# A nanobody against an alphaproteobacterial 4-hydroxybenzoyl-CoA thioesterase

The starting design was a 115-residue nanobody set against helices and neighboring loops of this thioesterase. All structures and reported effects come from computational prediction, not measurement.

Target sequence: MPRHLHPIRVYYEDTDAGGIVYHSCYLNFAERARTEMVRDLGISQQSLLQEGTAFAVRRAVVDFLRPARLDDLLTVETELCSVGGASLDLAQTIRRNDDGTELVRIEVRLGYITLSGRPTRLPAAMRDLFGTWISERQ

Starting nanobody, numbered sequentially along the chain: QVQLQESGGGLVQPGGSLRLSCAASGSGVGLLLMGWYRQPPGKQREWVATITSSGRTYYADSVKGRFAISRDNAKNTVYLQMNDLKPEDTAVYYCNAQKGPSESWGQGTQVTVSS

Computed backbone of the complex, before any changes:
Amino acid sequence: MPRHLHPIRVYYEDTDAGGIVYHSCYLNFAERARTEMVRDLGISQQSLLQEGTAFAVRRAVVDFLRPARLDDLLTVETELCSVGGASLDLAQTIRRNDDGTELVRIEVRLGYITLSGRPTRLPAAMRDLFGTWISERQ
Amino acid sequence: QVQLQESGGGLVQPGGSLRLSCAASGSGVGLLLMGWYRQPPGKQREWVATITSSGRTYYADSVKGRFAISRDNAKNTVYLQMNDLKPEDTAVYYCNAQKGPSESWGQGTQVTVSS
């Protein structure tokens, strides 16, 4: 399972007055993709929240290479790069479907936290599950 | 605090089968991940299988196709069906479960595969 793919249609609400996607919207697209990846892995974020934990973005590095426009169909590609004791590193690429153009490149570090905001270790089973995902990518 | 109790271990011949069970008690509601680890004689504990609350399963390469993990969410119980057992499967098998930020471990059940 080398990459998770999530489709996005650019809607009017995503664009600015110049007719291109406002830069912060790419972070929203990326977040939706990560949410669907985690769902597909079988991890319920609602259950994590009910039990007092969540994943939170600790760091994001974004390269805006080319703009997306109204009604473009995009794919967010998500790759799990590494699993730490309390963190995940992901690479996300947003491409336009029509021509495969790379529009935005994102490096994300997620922290596993309690709802008070304190870092907490990933349980062994969760780390091993994520480790299986990385191994299958190779 | 969640307490885990394994059962179903024993002595079996190569090629045989065993079914392990692990029941969670205490605050069993909200278990996210349940699974099995094993510690072979003289070796470090190793991961065997995991099942999510939605029923998605994951296996170590060494057991794929031979072992099947399942869970009964109403009973907060996880199972490991072990088929085509080999001497290399000899280990103490530990149940593991996650609730929130915490994880719990059972005391272990011995599985011995020998002729």

In CDR1, Leu32 rested against target Ile43 and Leu48, and Leu33 against target Ala125 and Met126. CDR2 residues Arg56 and Tyr58 hydrogen-bonded to the target backbone at Asp40 and Leu41, respectively. CDR3 reached target Glu51, Thr53, Pro123 and Ala124, while framework residues Tyr37 and Trp47 met target Asp128. Each new design was made from, and compared with, the best so far, called the working design.

## 1. CDR1 and CDR2 together

In the p.Leu33Lys + p.Ser54Thr + p.Arg56Ile variant, predicted recognition of the target was far poorer. No reliable pose emerged. Binder Lys33 would bring a charge to nonpolar target Ala125 and Met126, and Ile56 lacks a side-chain donor for the Asp40 backbone. Either might have hurt, but no substitution could be singled out.

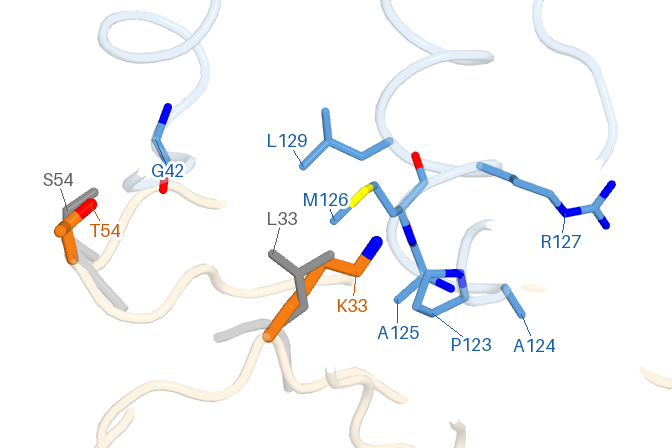
p.Leu33Lys and p.Ser54Thr laid onto the earlier pose near target Gly42, Ala125 and Met126, with old side chains gray, new ones orange and target residues blue. In every panel, a dashed line is a polar contact in that particular model; the description keeps to bonds found in a majority of the models.

## 2. All three CDRs

Variant p.Leu33Ser + p.Ser54Gly + p.Gly100Leu behaved in the model as a severely compromised binder. It could not be placed with confidence. Binder position 33 gave up its hydrophobic side chain, while position 100 gained bulk near target Glu51, Thr53 and Tyr112. Their separate effects were unresolved.

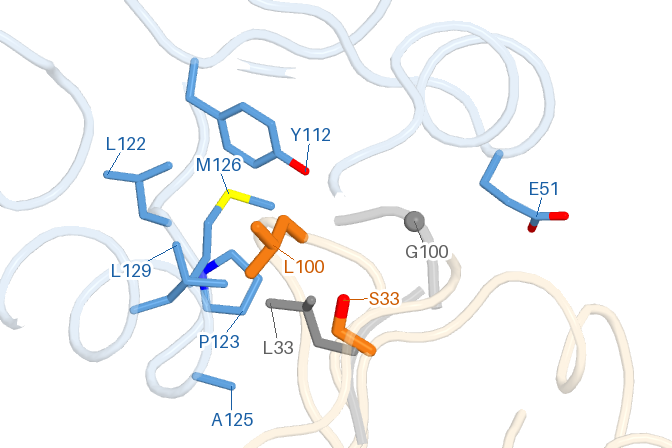
p.Gly100Leu and p.Leu33Ser laid onto the earlier pose near target Glu51, Tyr112, Ala125 and Met126.

## 3. Position 30 in CDR1

Put simply, p.Gly30Leu was predicted to leave the binder sticking about as before. Binder Gly30 had grazed target Glu51, and leucine only brushed Glu51 and Ser47, apparently finding little to grip on this polar edge. Binder Lys99 also lost its packing against Glu51. The starting design was kept.

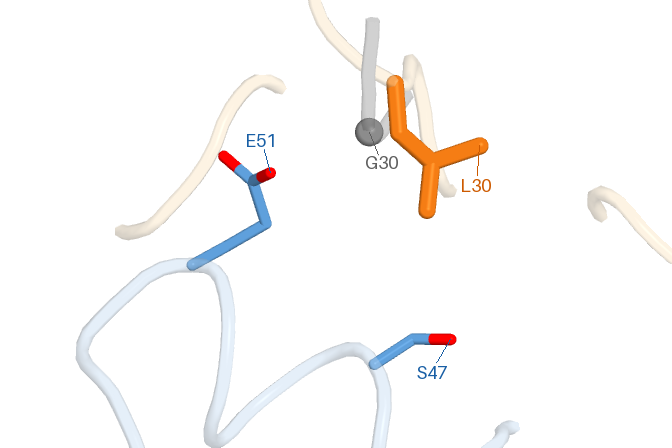
p.Gly30Leu beside target Ser47 and Glu51.

## 4. Position 32 in CDR1

By prediction, p.Leu32Asn was probably a worse binder. Its pose was uncertain. Binder Leu32 had lain against target Ile43 and Leu48, and a polar amide is presumably a poor partner for those aliphatic side chains.

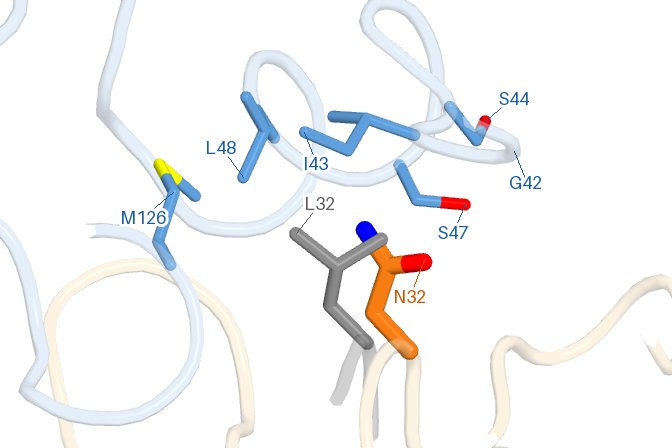
p.Leu32Asn near target Ile43, Ser47 and Leu48.

## 5. Positions 33, 52 and 96

With p.Leu33Ile + p.Thr52Lys + p.Asn96Ile, modelled recognition was much poorer. The complex had no dependable arrangement. Binder Thr52 had sat against target Gly42, where a long, charged lysine might not fit. Both new isoleucines also brought branching near target Ala125, so the cause remained open.

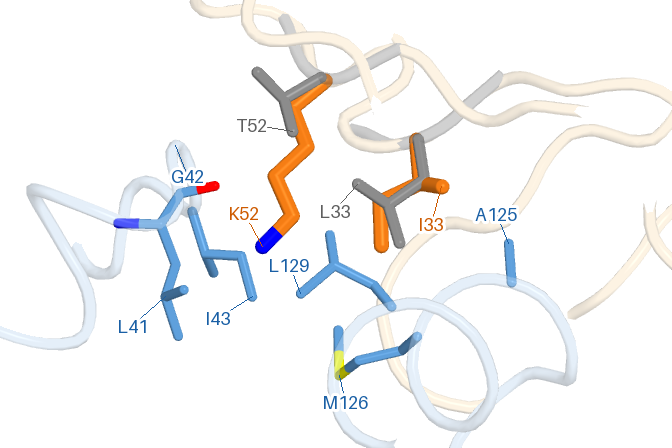
p.Thr52Lys and p.Leu33Ile laid onto the earlier pose near target Gly42, Ala125 and Met126.

## 6. Positions 33, 56 and 58

Variant p.Leu33Ala + p.Arg56Lys + p.Tyr58Gly was computed to be roughly equivalent to the working design. Binder Ala33 only skimmed target Ala125, and Gly58 lost the bond to target Leu41 and most contact with Leu129. However, binder Lys56 kept the Asp40 backbone bond and settled against target Leu41 and Gly42. Binder Thr50 also gained a backbone bond to target Ala125 and packing with Ala125 and Leu129. These gains may have offset the losses, but the variant was not adopted.

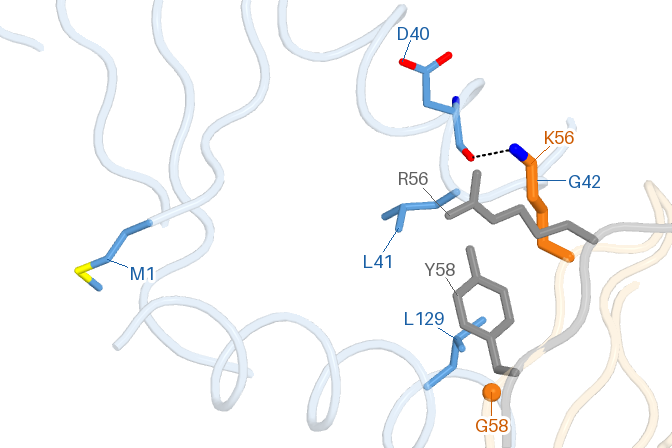
p.Arg56Lys and p.Tyr58Gly near target Asp40, Leu41, Gly42 and Leu129.

## 7. Position 56 in CDR2

The substitution p.Arg56Asn was predicted to make the binder stick more tightly. Where arginine had bonded to the target backbone at Asp40, asparagine bonded at both Asp40 and Leu41 and nestled against Leu41 and Gly42. A compact polar group seemed to suit this exposed main chain. Binder Ser54 also gained a bond to the target Gly42 backbone, while binder Leu32 and Trp105 met target Ser47 and Ala124, respectively. This became the working design.

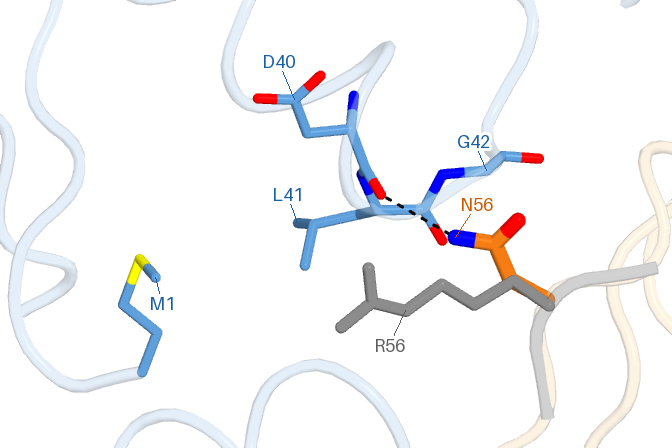
p.Arg56Asn beside target Asp40, Leu41 and Gly42.

## 8. Position 50 in CDR2

The prediction marked p.Thr50Tyr as probably a far worse binder. No convincing pose was found. Binder Thr50 had been in light contact with target Ala125 and Leu129, and the gap there was probably too narrow for an aromatic ring.

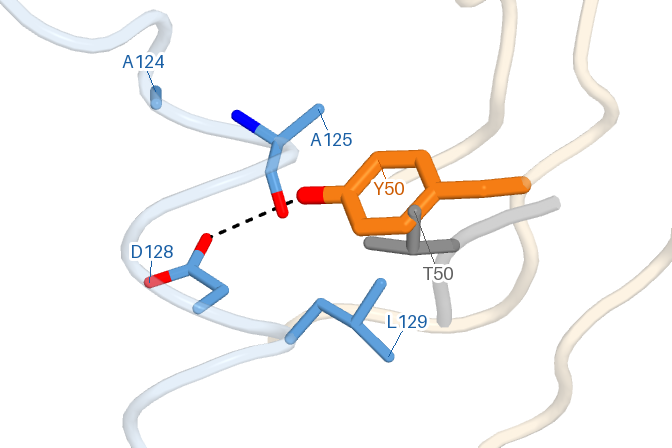
p.Thr50Tyr near target Ala125, Asp128 and Leu129.

## 9. Position 54 in CDR2

In the p.Ser54Gly variant, predicted recognition was poorer. Binder Ser54 had hydrogen-bonded to the target Gly42 backbone, which glycine merely grazed. The lost bond, or a more flexible loop, could explain the decline. This substitution may therefore also have contributed in design 2.

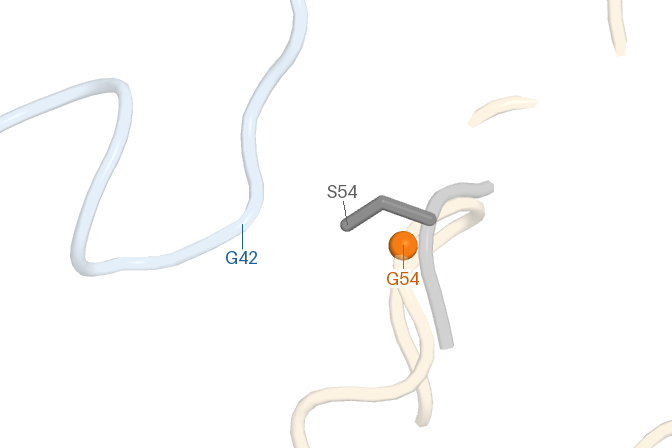
p.Ser54Gly beside target Gly42.

## 10. Position 99 in CDR3

Variant p.Lys99Arg behaved as a compromised binder in the prediction. Like lysine, arginine lay against target Glu51 and formed a salt bridge with it, so the local contacts did not explain the result. Farther away, binder Trp105 lost its packing against target Ala124.

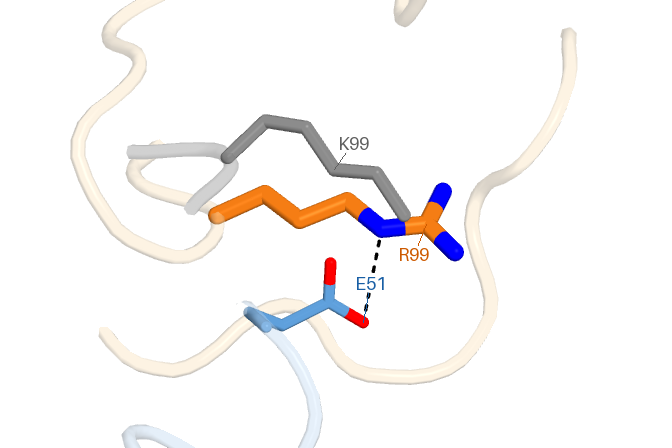
p.Lys99Arg beside target Glu51.

## 11. Position 32 in CDR1

Put simply, p.Leu32Phe was expected to make the binder stick far less tightly. The model could not settle on a pose. Binder Leu32 had by now fitted against target Ser47, Leu48 and Glu51. Taken with the asparagine result, this suggested that the site needs leucine's size and shape as well as its hydrophobicity.

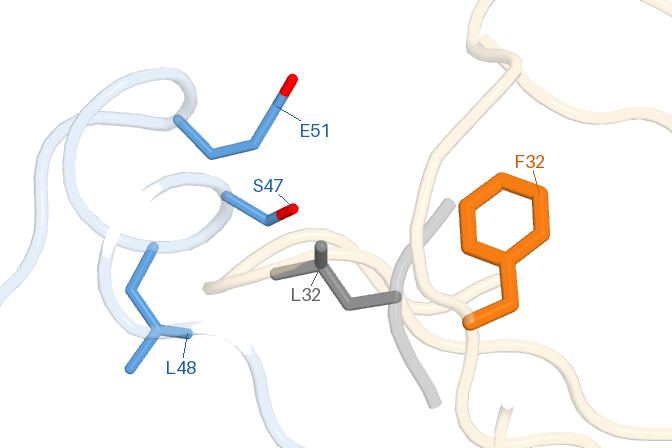
p.Leu32Phe near target Ser47, Leu48 and Glu51.

## 12. Position 53 in CDR2

As modelled, p.Ser53Gln was probably a better binder. Binder Ser53 had made only glancing contact with target Gly42, whereas glutamine hydrogen-bonded to target Ser47. The longer side chain apparently brought a polar partner within reach. It joined Asn56 in the working design.

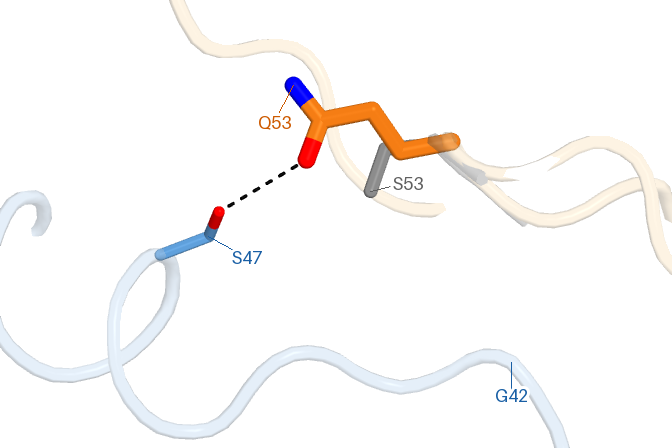
p.Ser53Gln near target Gly42 and Ser47.

## 13. Position 58 in CDR2

In the p.Tyr58Gln variant, computed recognition was far poorer. Its placement was unreliable. Binder Tyr58 had bonded to the target Leu41 backbone and covered Leu41 and Leu129, a nonpolar surface that glutamine would probably suit poorly. Glycine had been tolerated here in design 6, though with other substitutions and new contacts, so the need for tyrosine may depend on its surroundings.

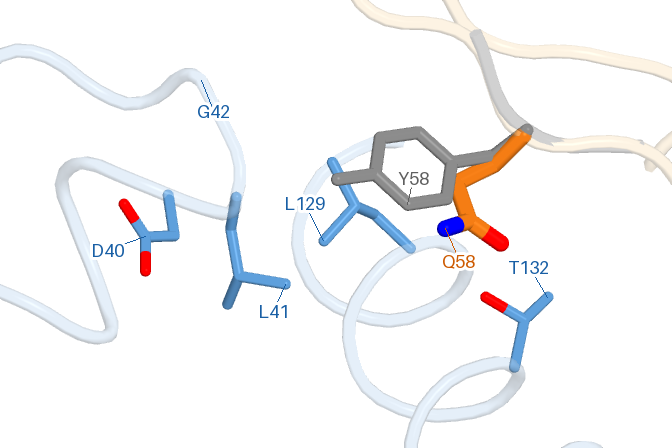
p.Tyr58Gln laid onto the earlier pose near target Leu41 and Leu129.

## 14. Position 103 in CDR3

Variant p.Glu103Tyr was predicted to be a badly compromised binder. It yielded no trustworthy pose. Binder Glu103 had leaned on target Pro123 and bonded to the Ala124 backbone. A carboxylate suits the exposed amides at the start of a helix, an arrangement that a bulky phenol probably could not reproduce.

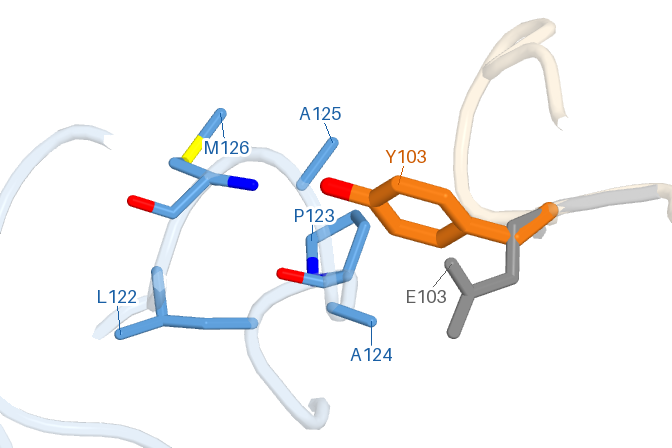
p.Glu103Tyr laid onto the earlier pose near target Pro123, Ala124 and Ala125.

## 15. Position 101 in CDR3

The substitution p.Pro101His was predicted to make the binder stick much less tightly. Histidine kept proline's contact with target Thr53 and added Thr120. However, binder Ser54 lost its bond to the target Gly42 backbone, and binder Gln98 lost a bond to target Tyr112. The larger ring may have shifted the binder, though these changes hardly explained so large a drop.

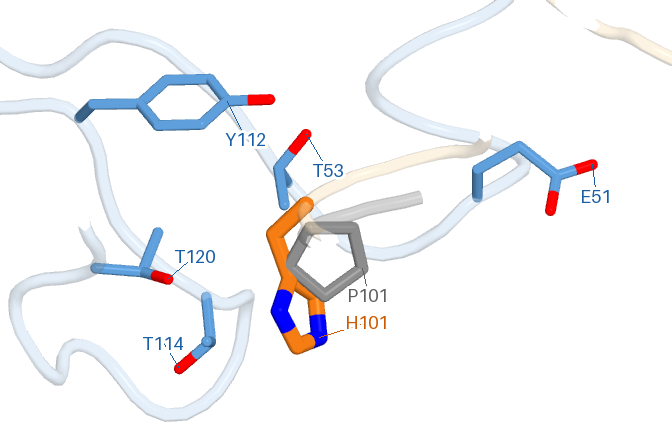
p.Pro101His near target Thr53, Tyr112 and Thr120.

## 16. Position 56 in CDR2

Going by the prediction, p.Asn56His was probably a neutral change. Histidine kept the bond to the target Asp40 backbone and the packing with Leu41 and Gly42, but lost the bond to Leu41. That bond therefore seemed dispensable. Asn56 stayed in the working design.

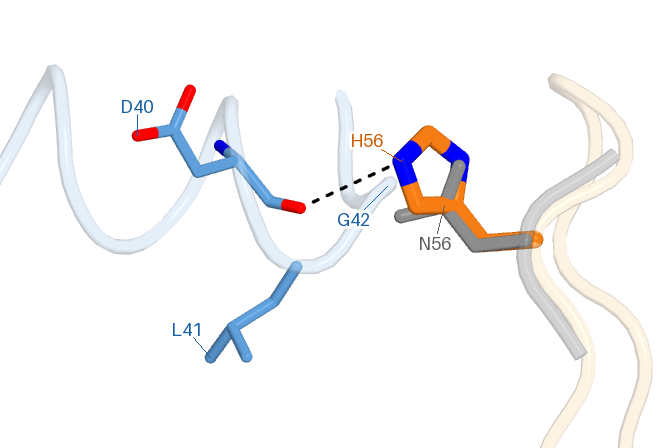
p.Asn56His beside target Asp40, Leu41 and Gly42.

## 17. Positions 96, 99 and 101 in CDR3

In the p.Asn96Leu + p.Lys99Met + p.Pro101Asp variant, predicted recognition was better. Binder Leu96 remained peripheral, near target Ala124 and Ala125, and Met99 gave up the salt bridge to target Glu51. Binder Asp101 kept the contact with target Thr53 and added packing and a hydrogen bond with Thr120, whose hydroxyl is a plausible partner for a carboxylate.

Elsewhere, binder Leu33 reached target Leu129, and the backbone of binder Gly100 replaced Gln98 in bonding to target Tyr112. No substitution could be credited alone, and all three were carried forward.

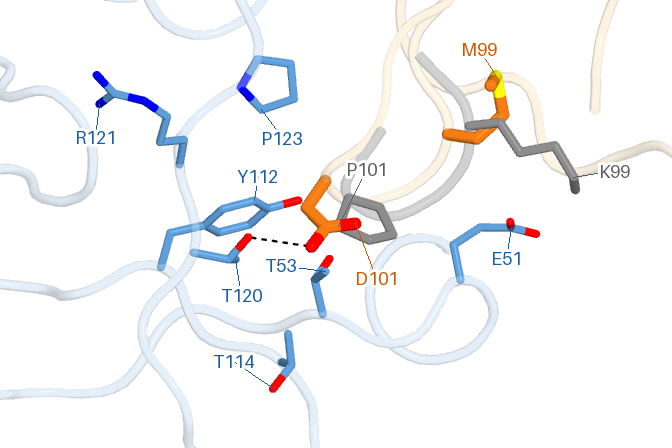
p.Pro101Asp and p.Lys99Met near target Glu51, Thr53, Tyr112 and Thr120.

## What this target wants from a binder

The best design overall carried p.Ser53Gln + p.Arg56Asn + p.Asn96Leu + p.Lys99Met + p.Pro101Asp. It had a confidently modelled interface and was predicted to bind far better than the start.

Final sequence: QVQLQESGGGLVQPGGSLRLSCAASGSGVGLLLMGWYRQPPGKQREWVATITQSGNTYYADSVKGRFAISRDNAKNTVYLQMNDLKPEDTAVYYCLAQMGDSESWGQGTQVTVSS

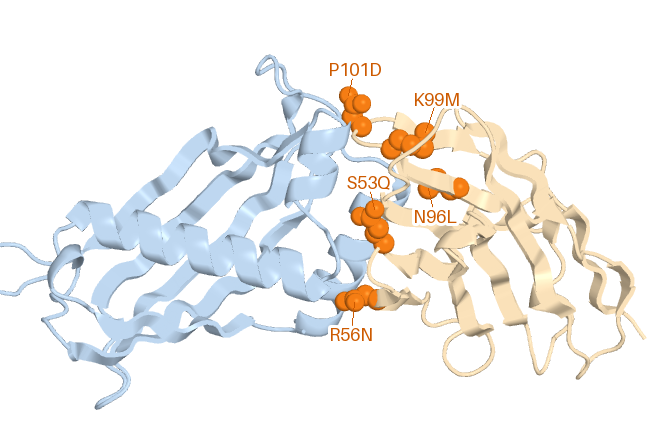
The final complex, with the target pale blue, the binder pale orange and side chains that differ from the start as orange spheres.

The predictions favored compact polar binder residues along the target backbone from Asp40 to Gly42: asparagine or histidine at 56, and serine over glycine at 54. Glutamine at binder position 53 was preferred for reaching target Ser47.

They also favored binder Leu32 against target Leu48, Tyr58 over target Leu129, and Glu103 at target Pro123 and Ala124. Binder Leu33 covered target Ala125, Met126 and Leu129, but was never changed alone. Framework Tyr37 and Trp47 held target Asp128 and went untested. In CDR3, Asp101 was favored in combination with Leu96 and Met99, a setting in which the salt bridge to target Glu51 was unnecessary.

The predictions argued against asparagine at binder position 32, glutamine at 58 and arginine at 99. Above all, they disfavored new aromatic rings at 32, 50, 101 and 103, each of which brought a large predicted loss.